Mutating a minibinder against a winged helix-turn-helix protein

The target was a winged helix-turn-helix domain-containing protein from Paraburkholderia atlantica.

Target sequence: MKIGDLEVVRASRVVLRSGVPVKLSNRAYDLLELLIDANGALVSTKTILTKVWPTTIVEENNIQVHIYALRRMLGQHKHLIQTSFGRGYRLALSVAPDLKNATTHRPGKRSRESNLMGIRTGISP

Starting minibinder sequence: PPSPKEVFIMLAQKRDEKKAKEYLEKFYEENKDDEDYIQRILNDVIDYLYDNSGDSEGDLEWAIRIEILFNEEMKELRQ

Backbone model:
Amino acid sequence: MKIGDLEVVRASRVVLRSGVPVKLSNRAYDLLELLIDANGALVSTKTILTKVWPTTIVEENNIQVHIYALRRMLGQHKHLIQTSFGRGYRLALSVAPDLKNATTHRPGKRSRESNLMGIRTGISP
Amino acid sequence: PPSPKEVFIMLAQKRDEKKAKEYLEKFYEENKDDEDYIQRILNDVIDYLYDNSGDSEGDLEWAIRIEILFNEEMKELRQ
């Protein structure tokens, strides 16, 4: 999987830049993987604490330390990690979801007309 | 008069966490009907601080502390 100029190799839990491993703590990697798995959705600070530190009680400021490590790793692409203050974090994919062009709007519903036709006319204009 | 973004940046660069917190409380109260605007300004501040930290660890550490402050205060204020 590619993020900016990095490649994430999930099987070996390694991040590569041009084929070279980037130094990253296990906790920072777990956080990164959590954000990737959310597929651009917001991940709450509670979820981050629960998933990255499941057996350890840590304060929320530990999240920011690892977010900083991830942003430093991303360099020019650090804006891909976005903060929703008081809520959590997300990984914004820089590419519009081109493979998801089926998410274009579906304008086929003419709800104003369906009222007129509760009849045989399911045929349309 | 300076924009909210400029005020936050100035307070962060002065390392004045107490005044940054007080300003955020005022800023939130004045704008609480527009959460998207609040989030946009705070993110703009954080982006600026990170972009302008360069390789200076002191500036980067303060950007992190300001992000922590924003997160903690927004959680409290939104209650």
């Amino acid at each position: 999987m590619k993020i900016g100029d990095l490649e994430v190799v999930r099987a070996s839990r390694v991040v590569l830049r041009s084929g070279v491993p980037v130094k990253l703590s296990n906790r920072a990697y777990d956080l990164l993987e959590l954000l990737i798995d959310a597929n651009g959705a917001l991940v709450s600070t509670k979820t981050i604490l629960t998933k990255v530190w499941p057996t350890t009680i840590v304060e929320e400021n530990n999240i920011q330390v690892h977010i900083y490590a991830l942003r430093r790793m991303l360099g020019q692409h650090k804006h891909l990690i976005q903060t929703s203050f008081g809520r959590g974090y997300r990984l914004a994919l820089s590419v519009a979801p081109d493979l998801k062009n089926a998410t274009t709007h579906r304008p086929g519903k003419r709800s104003r007309e369906s009222n007129l036709m509760g009849i045989r006319t399911g045929i349309s204009p | 008069p300076p924009s909210p973004k400029e005020v936050f940046i100035m307070l962060a660069q002065k390392r004045d966490e107490k005044k940054a917190k007080e300003y955020l409380e005022k800023f939130y109260e004045e704008n609480k009907d527009d959460e998207d605007y609040i989030q946009r300004i705070l993110n703009d501040v954080i982006d600026y601080l990170y972009d302008n930290s360069g390789d200076s660890e002191g500036d980067l550490e303060w950007a992190i502390r300001i992000e922590i402050l924003f997160n903690e205060e927004m959680k409290e204020l939104r209650q």

All structures and binding outcomes described here were predicted by computer, and none was measured.

The first variant combined L42V, Y50K, D51E and N71I, and predicted affinity decreased sharply. On the binder's third helix, Leu42 had rested against the target's Phe85, Tyr50 had lain against its Tyr68, and Asp51 had formed a salt bridge with its Lys78. Asn71, on the fourth helix, had touched Phe85 and hydrogen bonded to the target's Gly86 backbone. The variant could not be placed reliably on the target, and with so much disturbed at once, no single mutation could be blamed. The starting design was retained.

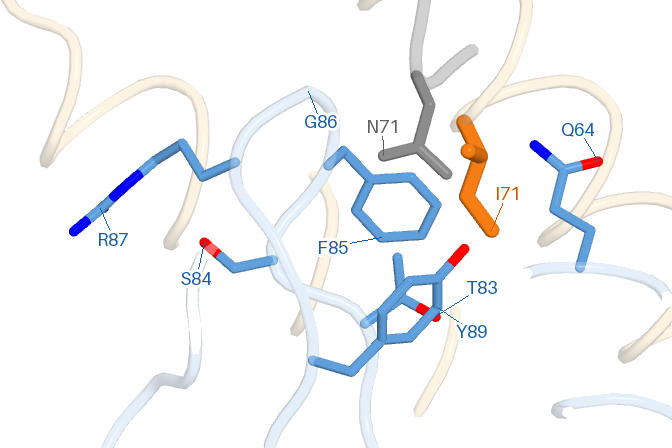
The N71I site near target residues Thr83, Phe85 and Gly86, with the old side chain in gray, the new one in orange and the target's residues in blue. Here and below, any dashes link polar atoms that lie close in one sampled model; the text follows the consensus of the predictions, so the two can differ.

K75E reversed a charge on the binder's fourth helix, and the predicted effect was positive. Lys75 had made a salt bridge with the target's Glu60, whereas Glu75 sat against the target's loop residue Gly86 and the whole binder shifted. Giving up an ion pair is not an obvious route to a gain, so the benefit may have come from the new seating. This became the best design so far.

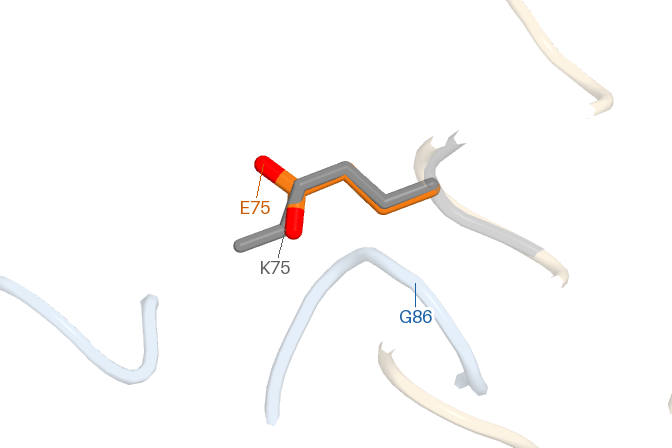
K75E beside target Gly86, with the old binder superimposed on the new pose.

Predicted affinity increased when Q39N and N71M were added together. On the third helix, the shorter Asn39 kept the hydrogen bond that Gln39 had made to the target's Phe85 backbone, though it lay less closely against Ser84 and Phe85. Met71 gave up the bond from Asn71 to the target's Gly86 backbone, as did the binder's Arg78, but it reached beyond Phe85 to Gly88 and Tyr89. A flexible, nonpolar side chain plausibly suited this aromatic patch, although the pair could not be separated here. Both mutations were carried forward.

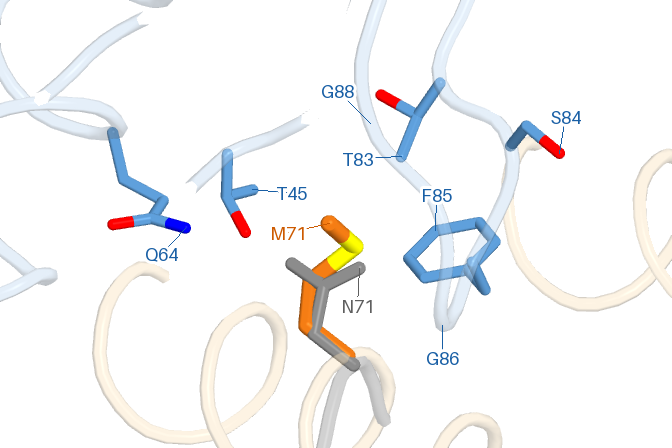
N71M among target residues Thr45, Phe85, Gly86 and Gly88.

Pairing L42N with E75Q had a strongly negative predicted effect. The binder's Leu42 had helped cover the target's Phe85 ring, and Glu75 had contacted the neighboring Gly86. No dependable complex emerged, so the new contacts were unknown. A polar amide in place of leucine would be a poor partner for an aromatic ring, but a contribution from neutralizing Glu75 could not be excluded. Neither mutation was kept.

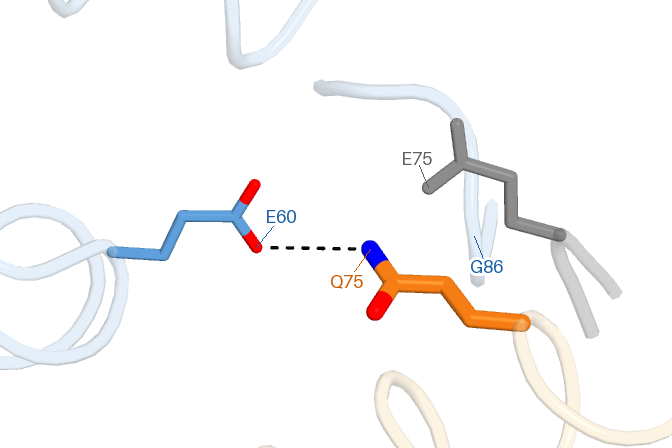
The E75Q site with target residues Glu60 and Gly86.

With L42I, F70L, M71F and R78K, predicted affinity decreased relative to the best design so far. In the binder, Ile42 still met the target's Phe85 and Lys78 reproduced the contacts of Arg78, but Leu70 only grazed the ring that Phe70 had pressed against. Phe71 spread across the target's Thr45, Thr83 and the stretch from Phe85 to Tyr89, with a backbone hydrogen bond to Gly86. Meanwhile, the binder's Asn43 lost contact with Phe85, and its Glu67 lost a hydrogen bond to Tyr89. The broader reach at position 71 may not have made up for looser enclosure of Phe85, and the set was discarded.

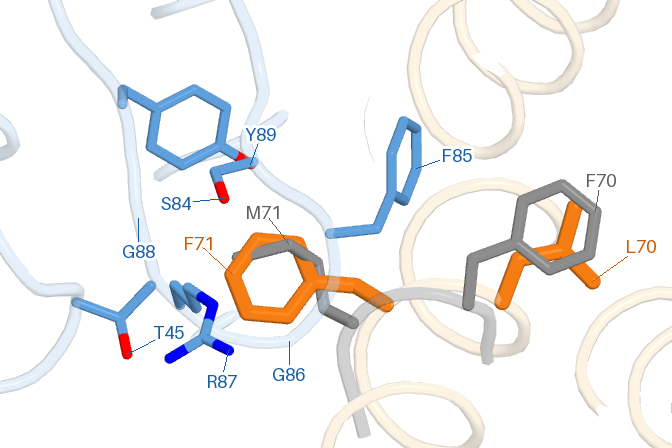
M71F and F70L near target residues Thr45, Phe85, Gly86 and Tyr89.

The single mutation N39L had a negative predicted effect. Leucine lay against the target's Ser84 and Phe85, and the binder's Asn43 gained contact with Thr83, but the hydrogen bond from position 39 to the Phe85 backbone disappeared. Both glutamine and asparagine had supplied that bond, which suggested that this stretch of target backbone was better served by a polar partner than by added hydrocarbon. Asn39 stayed.

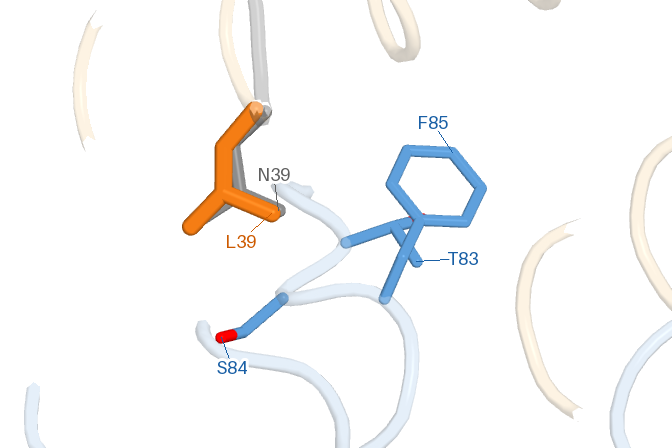
N39L beside target residues Thr83, Ser84 and Phe85.

Shortening a side chain on the binder's fourth helix with M71S decreased predicted affinity. Methionine had stretched across the target's Phe85, Gly88 and Tyr89, while serine only brushed Thr83, Phe85 and Gly86. The binder's Glu75 also came away from Gly86, although Asn43 picked up a hydrogen bond to the target's Gln82 and contact with Thr83. Serine was probably too small and polar to fill the space, so methionine was retained.

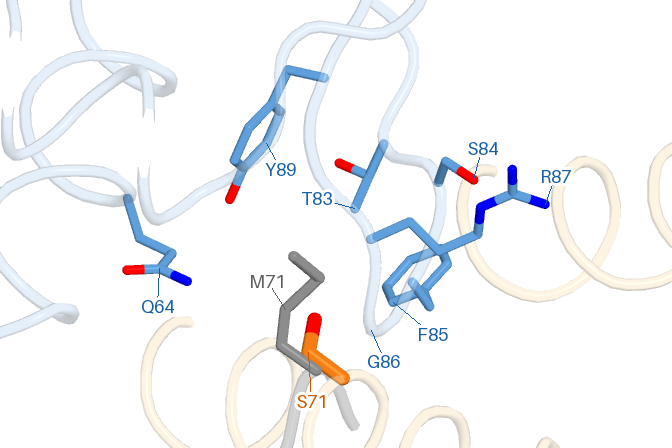
M71S with target residues Thr83, Phe85, Gly86 and Tyr89.

E67I and M74F, both on the fourth helix, together caused a large decrease in predicted affinity. The binder's Glu67 had occupied a polar site, touching the target's Gln64, pairing with its Arg71 and hydrogen bonding to its Tyr89. The binder's Met74 had bordered the target's Phe85. Isoleucine could make neither polar bond, and a rigid ring at position 74 might have crowded Phe85, but the modelled complex was too uncertain to distinguish these possibilities. The pair was dropped.

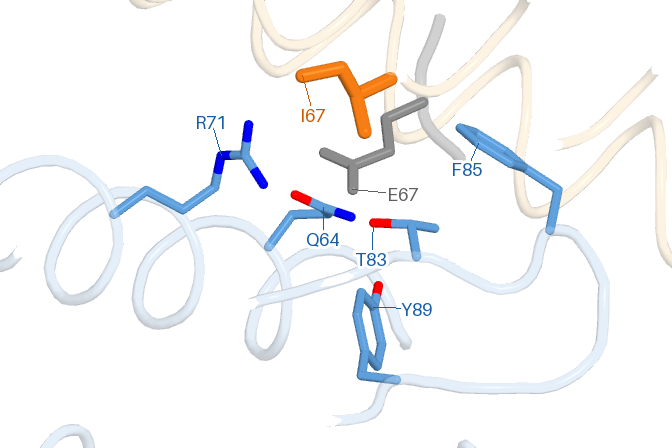
The E67I site with target residues Gln64, Arg71 and Tyr89.

For M71W alone, the predicted effect was strongly negative. Tryptophan extended the methionine's footprint to the target's Thr45, Thr83 and everything from Phe85 to Tyr89. As in the variant carrying Phe71, the binder's Asn43 lost contact with Phe85, here gaining Thr83, and Glu67 lost its bond to Tyr89. The bulky, rigid ring probably fitted only by disturbing the surrounding interface, a reminder that touching more residues need not mean fitting better. Met71 remained.

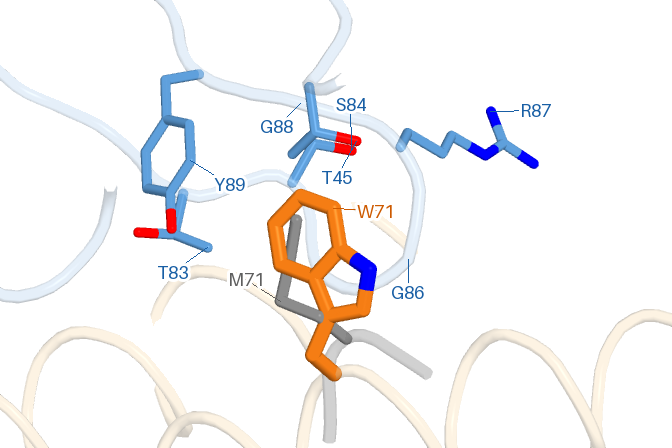
M71W among target residues Thr45, Gly86, Gly88 and Tyr89.

D51P, on the binder's third helix, left predicted affinity essentially unchanged. The salt bridge from Asp51 to the target's Lys78 vanished, and proline made only a glancing contact with the target's Arg72. Elsewhere, the binder's Asn43 gained a hydrogen bond to Gln82, both Asn43 and Met71 met Thr83, and Glu67 lost its bond to Tyr89. Either the salt bridge contributed little or these adjustments offset its loss. The mutation was not adopted.

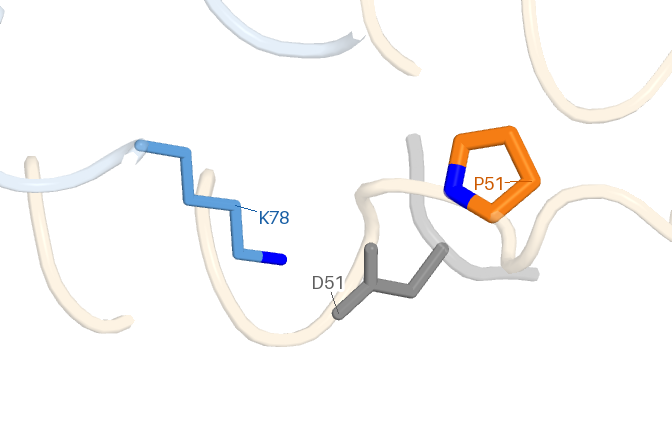
D51P with target Lys78.

The predicted effect of R78Q, near the end of the binder's fourth helix, was neutral. Arg78 had hydrogen bonded to the target's Phe85 backbone and leaned against its Arg87, bringing two positive charges together. Glutamine kept the hydrogen bond but lost both the like-charge pairing and the contact with Arg87. Any relief from repulsion may have been cancelled by the lost packing, and the best design so far kept its arginine.

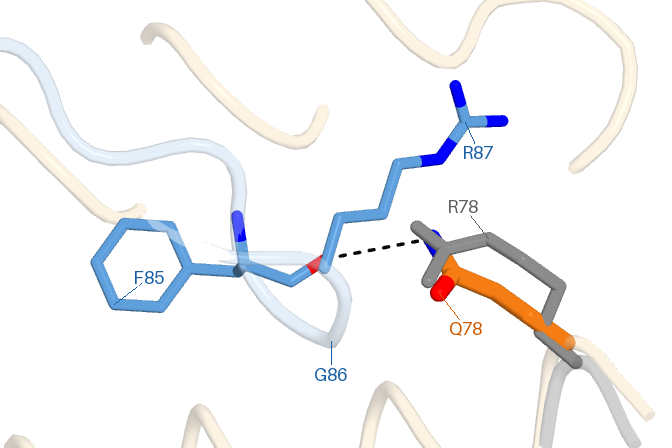
R78Q near target residues Phe85, Gly86 and Arg87, with the old binder overlaid on the new pose.

Combining L42F, N43L, M71L and R78K decreased predicted affinity steeply. All four original binder residues had engaged the target's Phe85: Leu42, Asn43 and Met71 through packing, and Arg78 through a hydrogen bond to its backbone. Asn43 had also bonded to the target's Thr83 backbone. No trustworthy binding mode was found. Reshaping several walls of the Phe85 pocket at once may have been too much, though the individual effects were unresolved. All four were left behind.

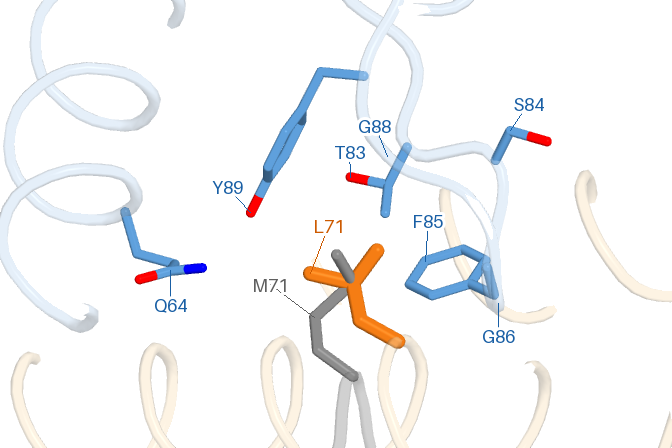
The M71L site with target residues Phe85, Gly86, Gly88 and Tyr89.

With R78L, the predicted effect was positive. The binder lost the hydrogen bond from Arg78 to the target's Phe85 backbone, but leucine settled against Gly86 and Arg87 without bringing a positive charge. Glutamine had also removed that charge, to no benefit, so the gain probably depended on keeping close contact while avoiding repulsion. The hydrocarbon portion of an arginine can make a good surface for leucine. This variant became the best design so far.

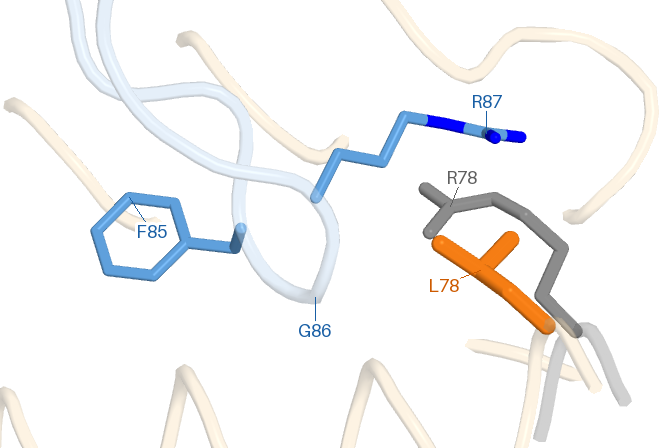
R78L beside target residues Phe85, Gly86 and Arg87.

D36E made no appreciable difference to predicted affinity. Neither aspartate nor glutamate at this position on the binder's third helix made a persistent contact with the target, and the charge stayed the same, so there was little for the interface to respond to. The best design so far was unchanged.

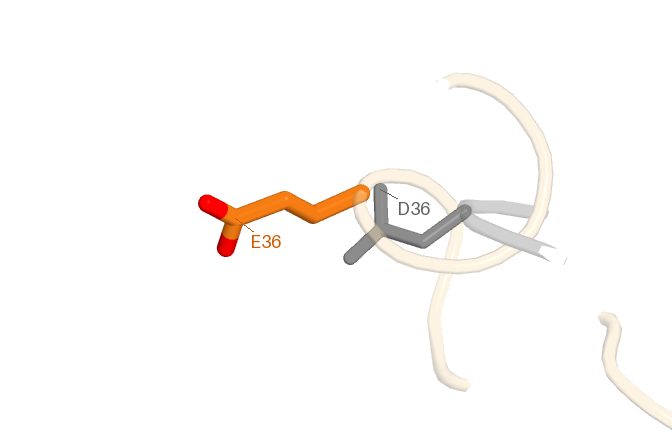
D36E, with no target residue near enough to be shown.

When D36E was combined with L60V, E67D and E72R, predicted affinity increased. Glu36 again made no lasting contact, and on the binder's fourth helix Val60 preserved the leucine's contact with the target's Tyr68. Asp67 still touched the target's Gln64 but lost the salt bridge to Arg71 and the hydrogen bond to Tyr89. The binder's Glu72 had been close to the target's Glu60, and arginine removed that like-charge pairing without forming a stable contact of its own. The binder's Met71 also gained contact with Thr45 and Gly86. Reduced repulsion and a snugger methionine were plausible explanations, but no one mutation could be credited. All four were carried forward.

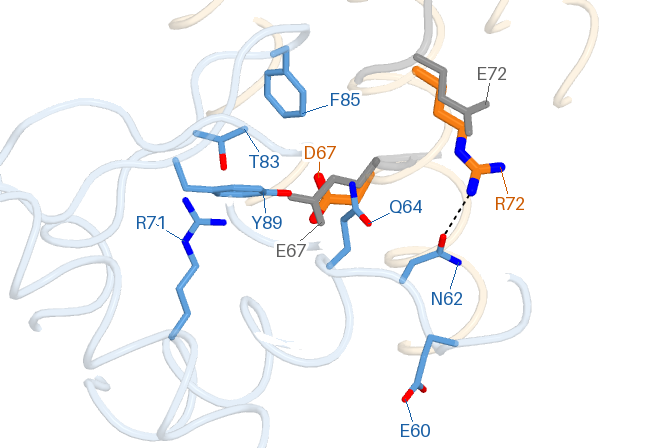
E67D and E72R with target residues Glu60, Gln64, Arg71 and Tyr89.

Predicted affinity held steady with N43S. On the binder's third helix, Asn43 had hydrogen bonded to the target's Thr83 backbone and rested against Phe85, whereas serine only skimmed those residues. The contacts did not explain why this cost nothing, unless the asparagine had been contributing less than it appeared to. With no gain, Asn43 was kept.

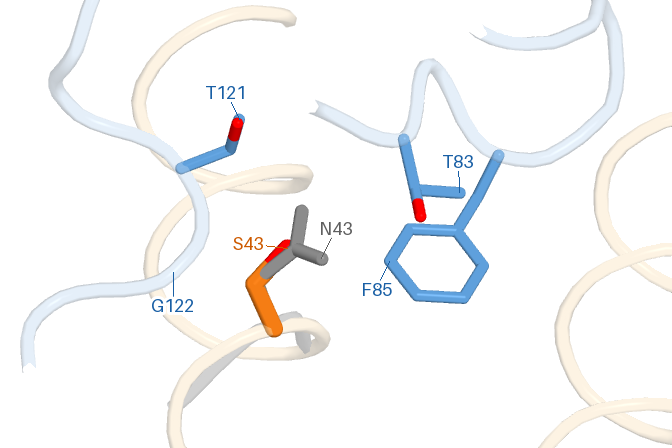
N43S near target residues Thr83 and Phe85, with the old binder superimposed on the new pose.

N43R together with M71V had a negative predicted effect. The binder's Arg43 preserved the bond to the target's Thr83 backbone and the contact with Phe85, and also reached Gln82. Valine at position 71, however, touched only Phe85, where methionine had also met Thr45, Gly86, Gly88 and Tyr89. That retreat resembled the one seen with serine and was the likelier cause, although the arginine was not tested alone. The pair was not retained.

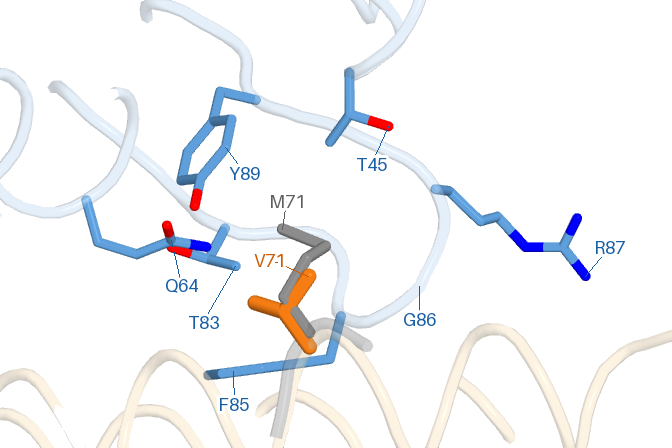
M71V among target residues Thr45, Phe85, Gly86 and Tyr89.

The best design overall carried D36E, Q39N, L60V, E67D, N71M, E72R, K75E and R78L. Its predicted affinity was far higher than that of the starting design, and its interface was modelled with confidence.

Final minibinder sequence: PPSPKEVFIMLAQKRDEKKAKEYLEKFYEENKDDEEYINRILNDVIDYLYDNSGDSEGDVEWAIRIDILFMREMEELLQ

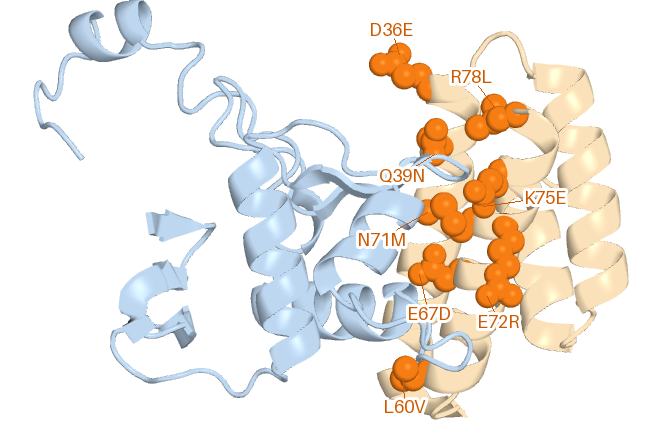
The whole final complex, with the target in pale blue, the binder in pale orange and the side chains that differ from the start as orange spheres.

Taken together, the predictions favored a binder that enclosed the target's Phe85 between two helices, using Leu42, Ile46, Phe70, Met71 and Met74, with Asn43 alongside. Binder position 71 did best with a long, flexible, nonpolar side chain reaching toward the target's Thr45 and Tyr89. Position 39 favored an amide able to bond to the Phe85 backbone, position 75 glutamate over lysine, and position 78 a leucine against Gly86 and Arg87. A second patch set the binder's Tyr50 and Val60 against the target's Tyr68, Ile64 against Val65, and Asp67 and Ile68 against Gln64. Salt bridges joined binder Glu35 to target Arg87 and binder Asp51 to target Lys78, although the latter, like the Asn43 hydrogen bond, appeared dispensable.

The predictions argued against serine or tryptophan at binder position 71, leucine at position 39 and, less certainly because the mutations came in groups, changes to Leu42, Phe70 or Met74. They also leaned against like charges near the target's Arg87 and Glu60, while favoring a close, unstrained fit around Phe85 over simply adding contacts or preserving every salt bridge.